Engineer: The target is a DUF4180 domain-containing protein from Spirochaetia: MRFEIIERQGMSIARVKSHHVLIRDVDTALDLMADAYYQAKTRRLILDADAFDPRFFDLSTRLAGDILQKFVTYSVKLAIVGSFSQVTSKSLRDFIRESNQGTDIFFCNSDDEAVQRLAM

The starting binder is a nanobody: QVQLVESGGGLVQAGGSLRLACIASGRTSTVLAMAWFRQAPGKEREFVAAISVTGRRTYYGESVKGRFTISRDNAKNTVYLQMNRLKPEDTAVYFCAAISLAELENPDALEFNFWGQGTQVTVSS

Here is the predicted structure of the unmutated complex.
Amino acid sequence: MRFEIIERQGMSIARVKSHHVLIRDVDTALDLMADAYYQAKTRRLILDADAFDPRFFDLSTRLAGDILQKFVTYSVKLAIVGSFSQVTSKSLRDFIRESNQGTDIFFCNSDDEAVQRLAM
Amino acid sequence: QVQLVESGGGLVQAGGSLRLACIASGRTSTVLAMAWFRQAPGKEREFVAAISVTGRRTYYGESVKGRFTISRDNAKNTVYLQMNRLKPEDTAVYFCAAISLAELENPDALEFNFWGQGTQVTVSS
Repeated sequence: MRFEIIERQGMSIARVKSHHVLIRDVDTALDLMADAYYQAKTRRLILDADAFDPRFFDLSTRLAGDILQKFVTYSVKLAIVGSFSQVTSKSLRDFIRESNQGTDIFFCNSDDEAVQRLAM
Repeated sequence: QVQLVESGGGLVQAGGSLRLACIASGRTSTVLAMAWFRQAPGKEREFVAAISVTGRRTYYGESVKGRFTISRDNAKNTVYLQMNRLKPEDTAVYFCAAISLAELENPDALEFNFWGQGTQVTVSS
């Protein structure tokens, strides 16, 4: 796992690079937030959708809710980059739409979108 | 608020060992990491070691790597620093510190925001 630091509008954003699933549960999400704080010196993260256990995107598992609540509780802003315009599940589309209306957790289709949302 | 209380300091001969403990109390549910810092007379405070809330991430200052081990017992809200092969240069006041990210007013602030009172470690030659 590696952090690429992006500076935008006076803010540092960590783009997380990995060839492996990083977040499988609440504890692995907490580990990543600690690594970002200590190694990358930021509370603004960009992750690929592929960095999450696939069960994250199955809302019936409650995994997304449990994990994302920790990002909110710890005031860590997160952008997840993936092909979200192609999502066919109504419940997942509704969840993404509601999340994107907030200020903390964003589902984005590109890195440029993710950086723009986290820098605001 | 988080309160941090250190213990386990003392006088030890060079080559010896000590184990420091830091007990956390108060609003600990938002603590992301805990750390040890040290300050020798006339010097700036130096990072020693840190451990994540899960205990699965540990970080060490270069001068102590391989000699000191940080660990935690979440059931007791306690973080330990095992200090082995102590040198006179390790003589300092050792401070426990914590990061509670949810209690930072500035979301871009990156600092340990809670500190203990410190415990003295003296290593004689």

Where do they meet?

Analyst: Mostly along a helical stretch of the target, running from acidic D27, D31 and D35 to aromatic Y37 and Y38. The site also takes in target Y74 and the segment from K41 to R44. The binder's CDR2 faces the acidic residues, CDR1 meets Y74, and CDR3 covers Y37 and R43. Numbering is sequential along each chain, not an antibody scheme. Every structure and outcome here is a computed prediction, with no binding measurements behind it.

Engineer: Would ordering N106D give me a better binder than I have now?

Analyst: No, the prediction is an equivalent binder. This CDR3 residue hydrogen-bonds to target R43 through its backbone, and aspartate does the same. A backbone bond probably asks little of the side chain. The starting design remains the current lead.

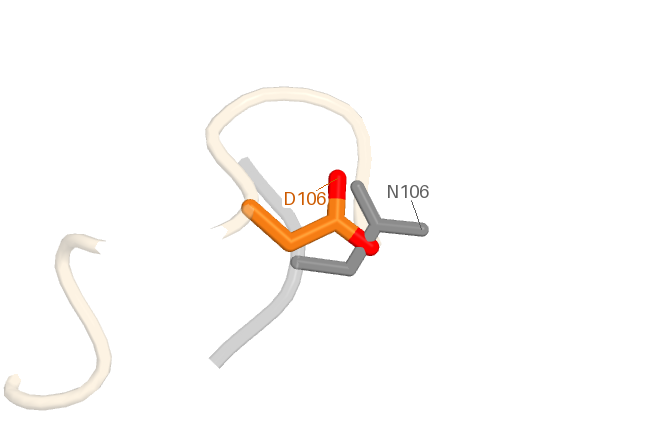
Binder change N106D, with the old side chain gray and the new one orange; target residues, blue in these close-ups, are too distant to appear here. Only one of the repeated predictions is pictured each time, with dashes for its possible hydrogen bonds; the description keeps to bonds found in a majority of the models.

Engineer: True or false: R56N would boost the binder's affinity for the target.

Analyst: False; predicted affinity stays level. In CDR2, R56 rests against target D31 and forms a salt bridge with it. Asparagine stays in contact and offers a hydrogen bond, so a positive charge seems dispensable here. The current lead keeps R56.

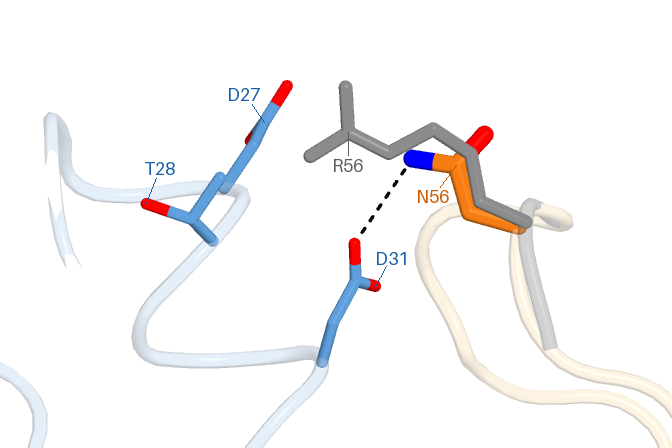
Binder change R56N, with target D27, T28 and D31.

Engineer: What happens to affinity when Y59R and P107T are introduced together?

Analyst: Predicted affinity falls. Y59 in CDR2 hydrogen-bonds to target D35 and lies against Y38, while P107 in CDR3 makes a backbone hydrogen bond to target R43. The variant has no reliable placement, so its contacts are unknown. Losing the tyrosine is a plausible cause, but this pair cannot separate the two effects. Neither change is kept.

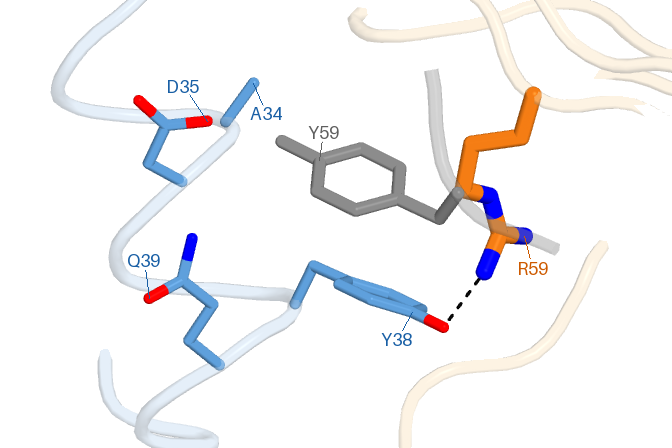
Binder change Y59R, with target A34, D35, Y38 and Q39.

Engineer: Does R56Q with Y59P leave binding intact?

Analyst: No, it severely impairs predicted binding, and both are dropped. The pair removes the charge that meets target D31 and the ring that meets target Y38, and no dependable complex emerges. Since binder position 56 tolerates asparagine, suspicion falls on the proline, which could also distort the backbone, though it is not tested alone.

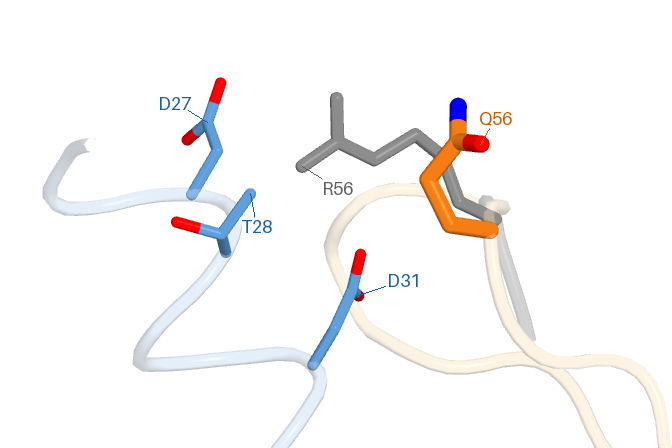
Binder change R56Q, with target D27, T28 and D31.

Engineer: Would ordering L32V with A33M give me a better binder?

Analyst: Yes, a better binder is predicted, and it becomes the current lead. In CDR1, L32 touches target Y74, whereas V32 touches both Y74 and Y37. Binder A33 has no stable contact, but the longer methionine reaches target A34. Meanwhile, binder I99 and E111 lose their contacts with target Y37. Wider nonpolar coverage of the helix may outweigh those losses, though neither change can take the credit alone.

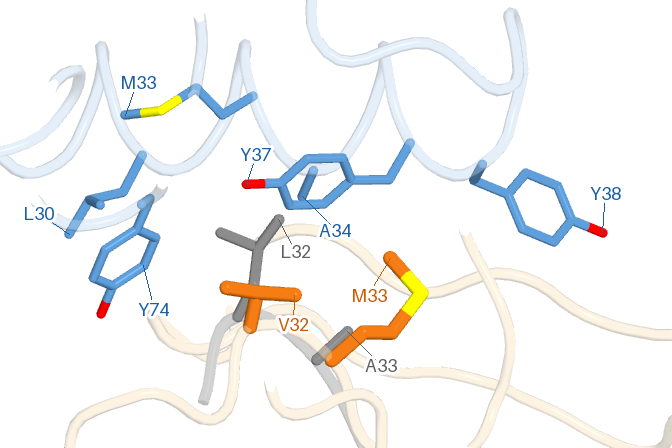
Binder changes L32V and A33M, with target L30, M33, A34, Y37, Y38 and Y74.

Engineer: True or false: T54S would boost affinity.

Analyst: False; predicted affinity goes down sharply. T54 in CDR2 sits against target L30 and hydrogen-bonds to D31. Serine retains the hydroxyl, yet the variant cannot be placed with confidence. Threonine's methyl group may supply needed packing or hold the hydroxyl in position. T54 stays.

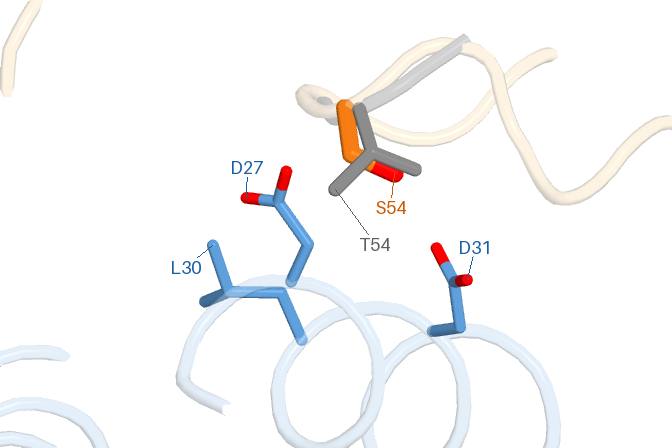
Binder change T54S, overlaid on the earlier design's pose, with target D27, L30 and D31.

Engineer: What happens to affinity with Y59E?

Analyst: It falls steeply in the prediction, so Y59 stays. In the current lead, the tyrosine hydrogen-bonds to the target's D35 side chain and to its backbone at A34 and D35, and leans on Y38. The variant's binding mode is uncertain. Glutamate removes the ring and would bring a negative charge near target D35, both likely penalties.

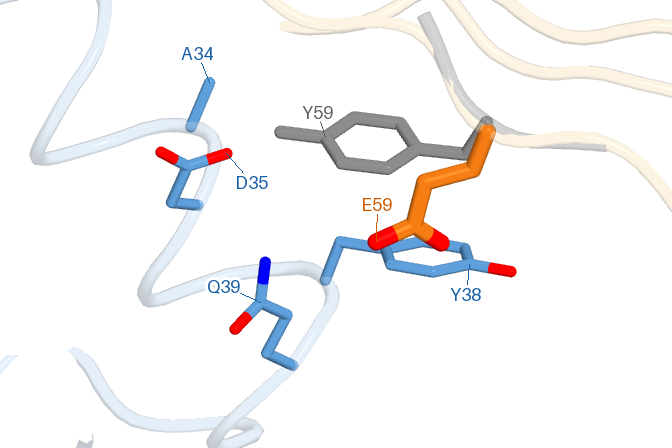
Binder change Y59E, overlaid on the earlier design's pose, with target A34, D35, Y38 and Q39.

Engineer: Does R57H leave binding intact?

Analyst: No, modelled binding is badly impaired. R57 in CDR2 lies against target D31 and D35 and forms salt bridges with both. Histidine yields no trustworthy placement. Being shorter and mostly neutral, it probably cannot span the two acids. The arginine remains.

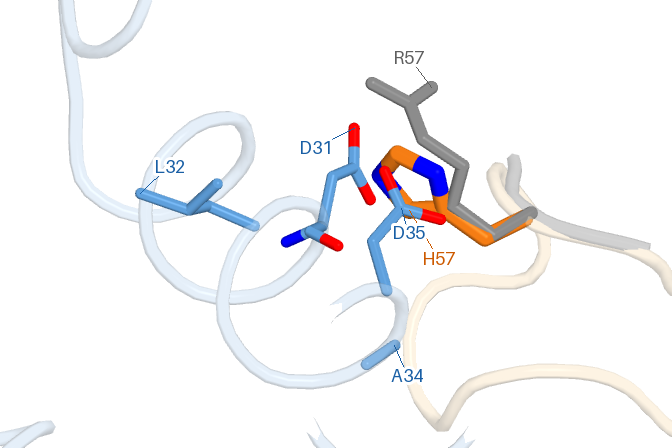
Binder change R57H, overlaid on the earlier design's pose, with target D31, L32, A34 and D35.

Engineer: Would ordering L110Y give me a better binder?

Analyst: No, an equivalent one is expected. L110 in CDR3 touches target Y37, K41, T42 and R43, of which tyrosine retains Y37 and K41. Elsewhere, binder I99 regains target Y37 as binder V32 loses it, and the binder's N106 backbone bonds to target R43 again. These shifts appear to cancel, and L110 stays.

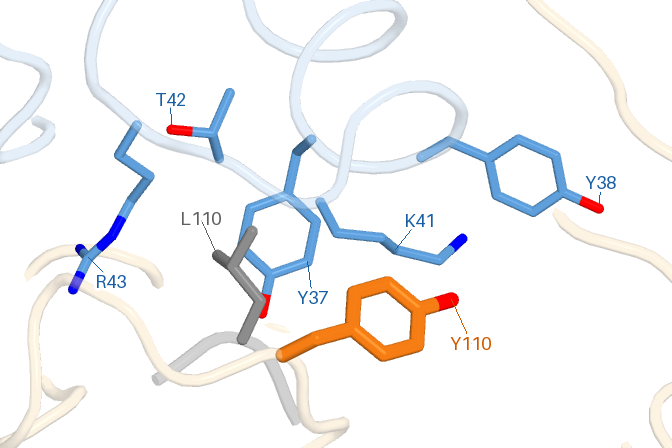
Binder change L110Y, with target Y37, Y38, K41, T42 and R43.

Engineer: True or false: A109S would boost affinity.

Analyst: True, predicted affinity goes up, and S109 joins the current lead. Alanine at this CDR3 position only grazes target R43, while serine makes a backbone hydrogen bond to it. Binder L110 loses contact with target T42 and R43. Because the new bond uses the backbone, serine may help indirectly, by favoring a different loop shape.

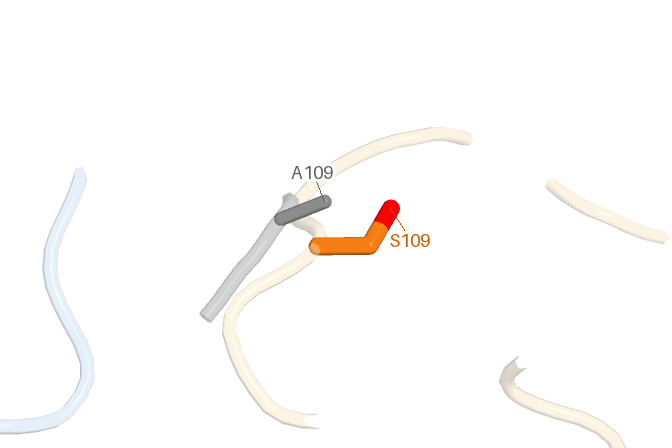
Binder change A109S, with no target residue near enough to be drawn.

Engineer: What happens to affinity when T54K is introduced?

Analyst: Computed affinity falls a long way, and the change is discarded. Binder T54 now nestles against target D27 and L30 and hydrogen-bonds to D31. Lysine might seem suited to those acids, but it gives no reliable complex. Taken with the serine result, this suggests the spot needs threonine's compact, branched shape.

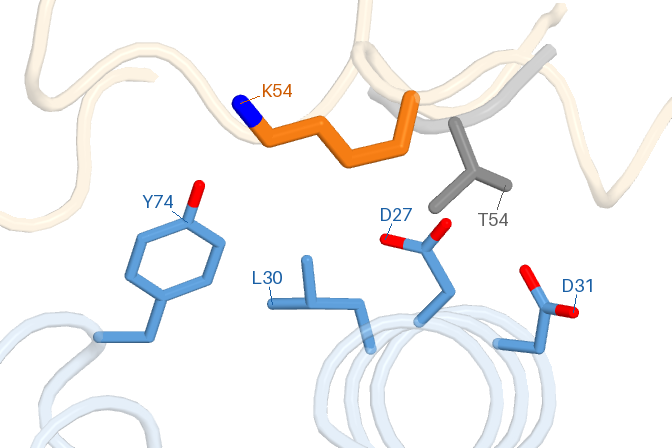
Binder change T54K, overlaid on the earlier design's pose, with target D27, L30, D31 and Y74.

Engineer: Does Y59L leave binding intact?

Analyst: No, predicted binding is greatly weakened. Leucine's side chain cannot make the tyrosine's hydrogen bonds to target A34 and D35, and it has no flat ring to offer Y38. Its own contacts are uncertain, but hydrophobicity alone appears insufficient. Y59 is retained.

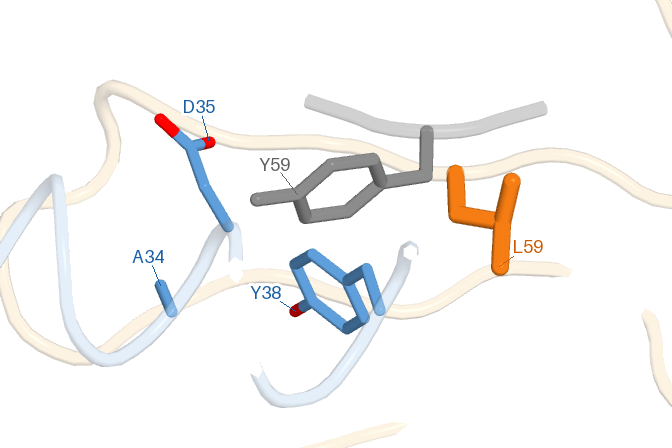
Binder change Y59L, with target A34, D35 and Y38.

Engineer: Would ordering L104F give me a better binder?

Analyst: No, the two are predicted to be equivalent. L104 in CDR3 merely brushes target R43, and phenylalanine finds no consistent contact. The larger side chain seems to have nothing to engage, so the current lead stands.

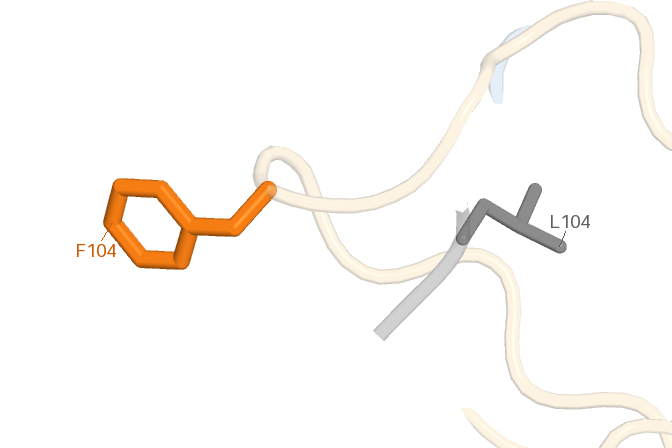
Binder change L104F, with the old binder overlaid on the new pose and no target residue near enough to be drawn.

Engineer: True or false: P107E would boost affinity.

Analyst: True, modelled affinity goes up, and E107 is carried forward. Both residues make the backbone hydrogen bond to target R43. Elsewhere, binder R56 gains a salt bridge to target D27, and binder L110 recovers target T42 and R43, while binder V53 and T54 lose target L30 and D27, respectively. A negative charge may suit the nearby basic target residues, or removing proline may relax the loop; the contacts don't settle which.

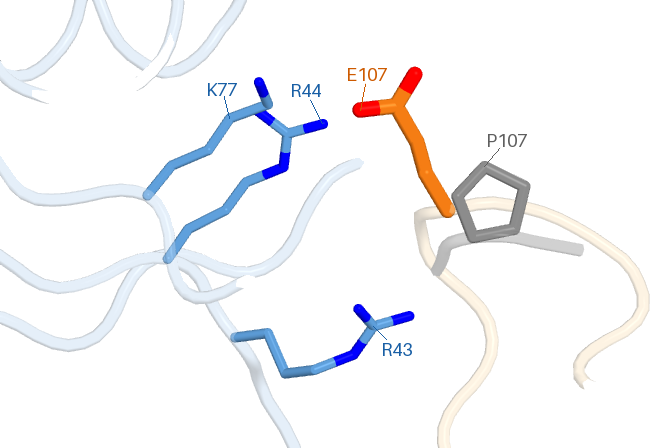
Binder change P107E, with target R43, R44 and K77.

Engineer: What happens to affinity when V32L restores the original leucine?

Analyst: Predicted affinity rises substantially, making this variant the current lead. Valine touches target Y37 and Y74; leucine holds both and extends to the target's M33 and A34. Binder S29 gains a backbone hydrogen bond to target Y74, and binder T30 and V53 meet target T73 and L30, respectively. Binder R56 loses its bridge to target D27, and binder R57 and Y59 let go of target A34.

Leucine's extra reach probably fills this nonpolar patch better. In the starting design it touches only target Y74, so its value seems to depend on its surroundings. This also hints that A33M drives the earlier paired gain, though no variant isolates it.

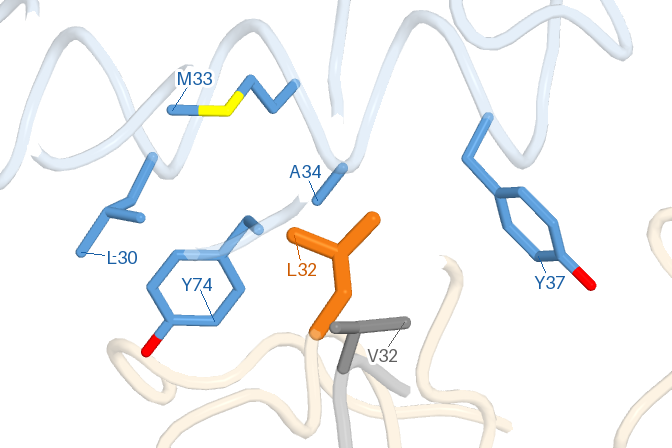
Binder change V32L, with target L30, M33, A34, Y37 and Y74.

Engineer: Does V31I leave binding intact?

Analyst: Yes, predicted binding is essentially untouched. Valine and isoleucine at this CDR1 position both just skim target Y74, so the added carbon apparently contributes little. V31 stays.

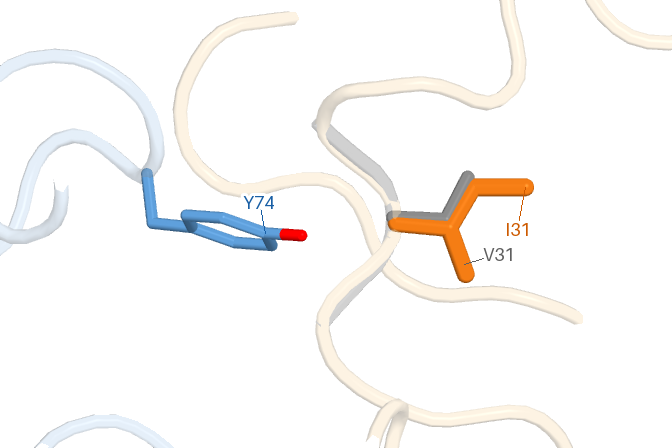
Binder change V31I, with target Y74.

Engineer: Would ordering I99L give me a better binder?

Analyst: No, an equivalent binder is predicted. Either isomer at this CDR3 position rests on target Y37. With leucine, binder L32 loses target A34 and Y37, and binder L101 also loses Y37. The contacts don't explain why those losses cost so little. The current lead keeps I99.

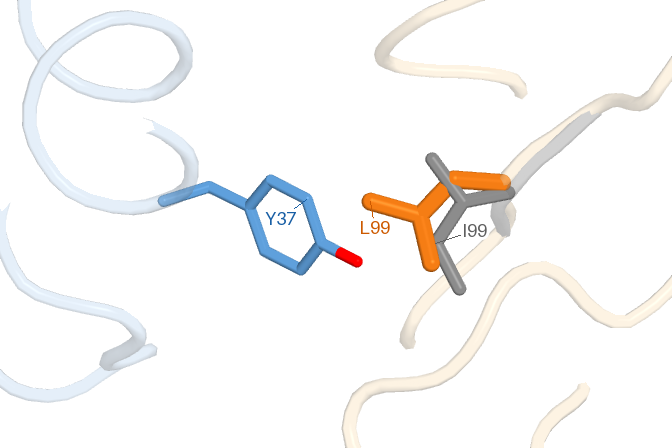
Binder change I99L, with target Y37.

Engineer: True or false: M33F in the binder would boost affinity.

Analyst: False; predicted affinity stays level. Phenylalanine covers target A34, Y37 and Y38 just as methionine does, suggesting that either large nonpolar side chain fits. Binder framework residue F47 loses target Y38, and binder Y59 loses its hydrogen bonds to target D35, so those bonds alone may not explain the tyrosine's importance. Methionine stays.

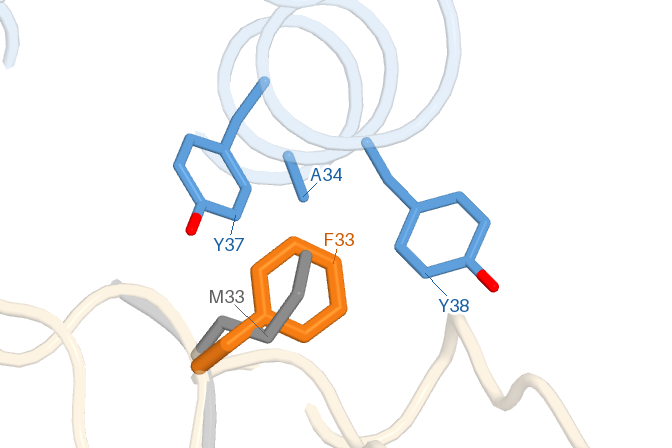
Binder change M33F, with target A34, Y37 and Y38.

Engineer: Which design comes out best overall?

Analyst: The one carrying A33M, P107E and A109S, with leucine back at position 32. It is predicted to bind far better than the starting design, and its interface is modelled with confidence. Its sequence is: QVQLVESGGGLVQAGGSLRLACIASGRTSTVLMMAWFRQAPGKEREFVAAISVTGRRTYYGESVKGRFTISRDNAKNTVYLQMNRLKPEDTAVYFCAAISLAELENEDSLEFNFWGQGTQVTVSS

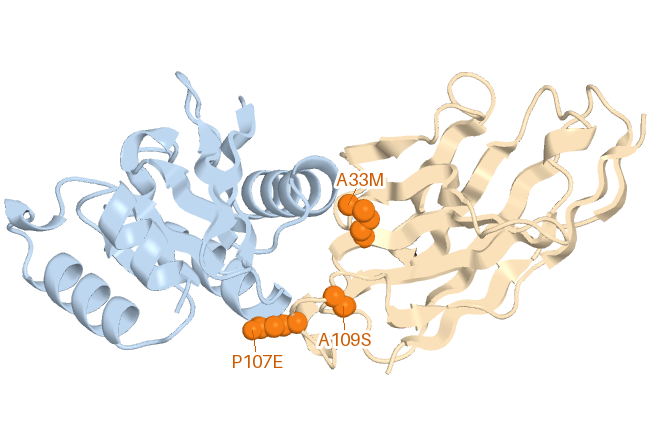
The whole final complex, with the target pale blue, the binder pale orange and side chains that differ from the start as orange spheres.

Engineer: So what does this target want from a binder?

Analyst: Along the target's acidic helix, the predictions favor a very particular CDR2: compact, branched threonine at 54 against target L30 and D31, arginine at 57 spanning target D31 and D35, and tyrosine at 59 beside target D35 and Y38. They argue against serine or lysine at 54, histidine at 57, and giving up the ring at 59.

Over the target's nonpolar patch around A34, Y37 and Y74, they favor leucine over valine at binder position 32, next to a large hydrophobic residue at 33, either methionine or phenylalanine. Near target R43 and R44, they favor CDR3 backbone hydrogen bonds, with serine at 109 and glutamate at 107, which forms a salt bridge to target R44 in the final complex. Binder positions 31, 56, 99, 104, 106 and 110 each accept the single change tried there without predicted gain, so extra bulk at the fringe of the interface looks unlikely to help.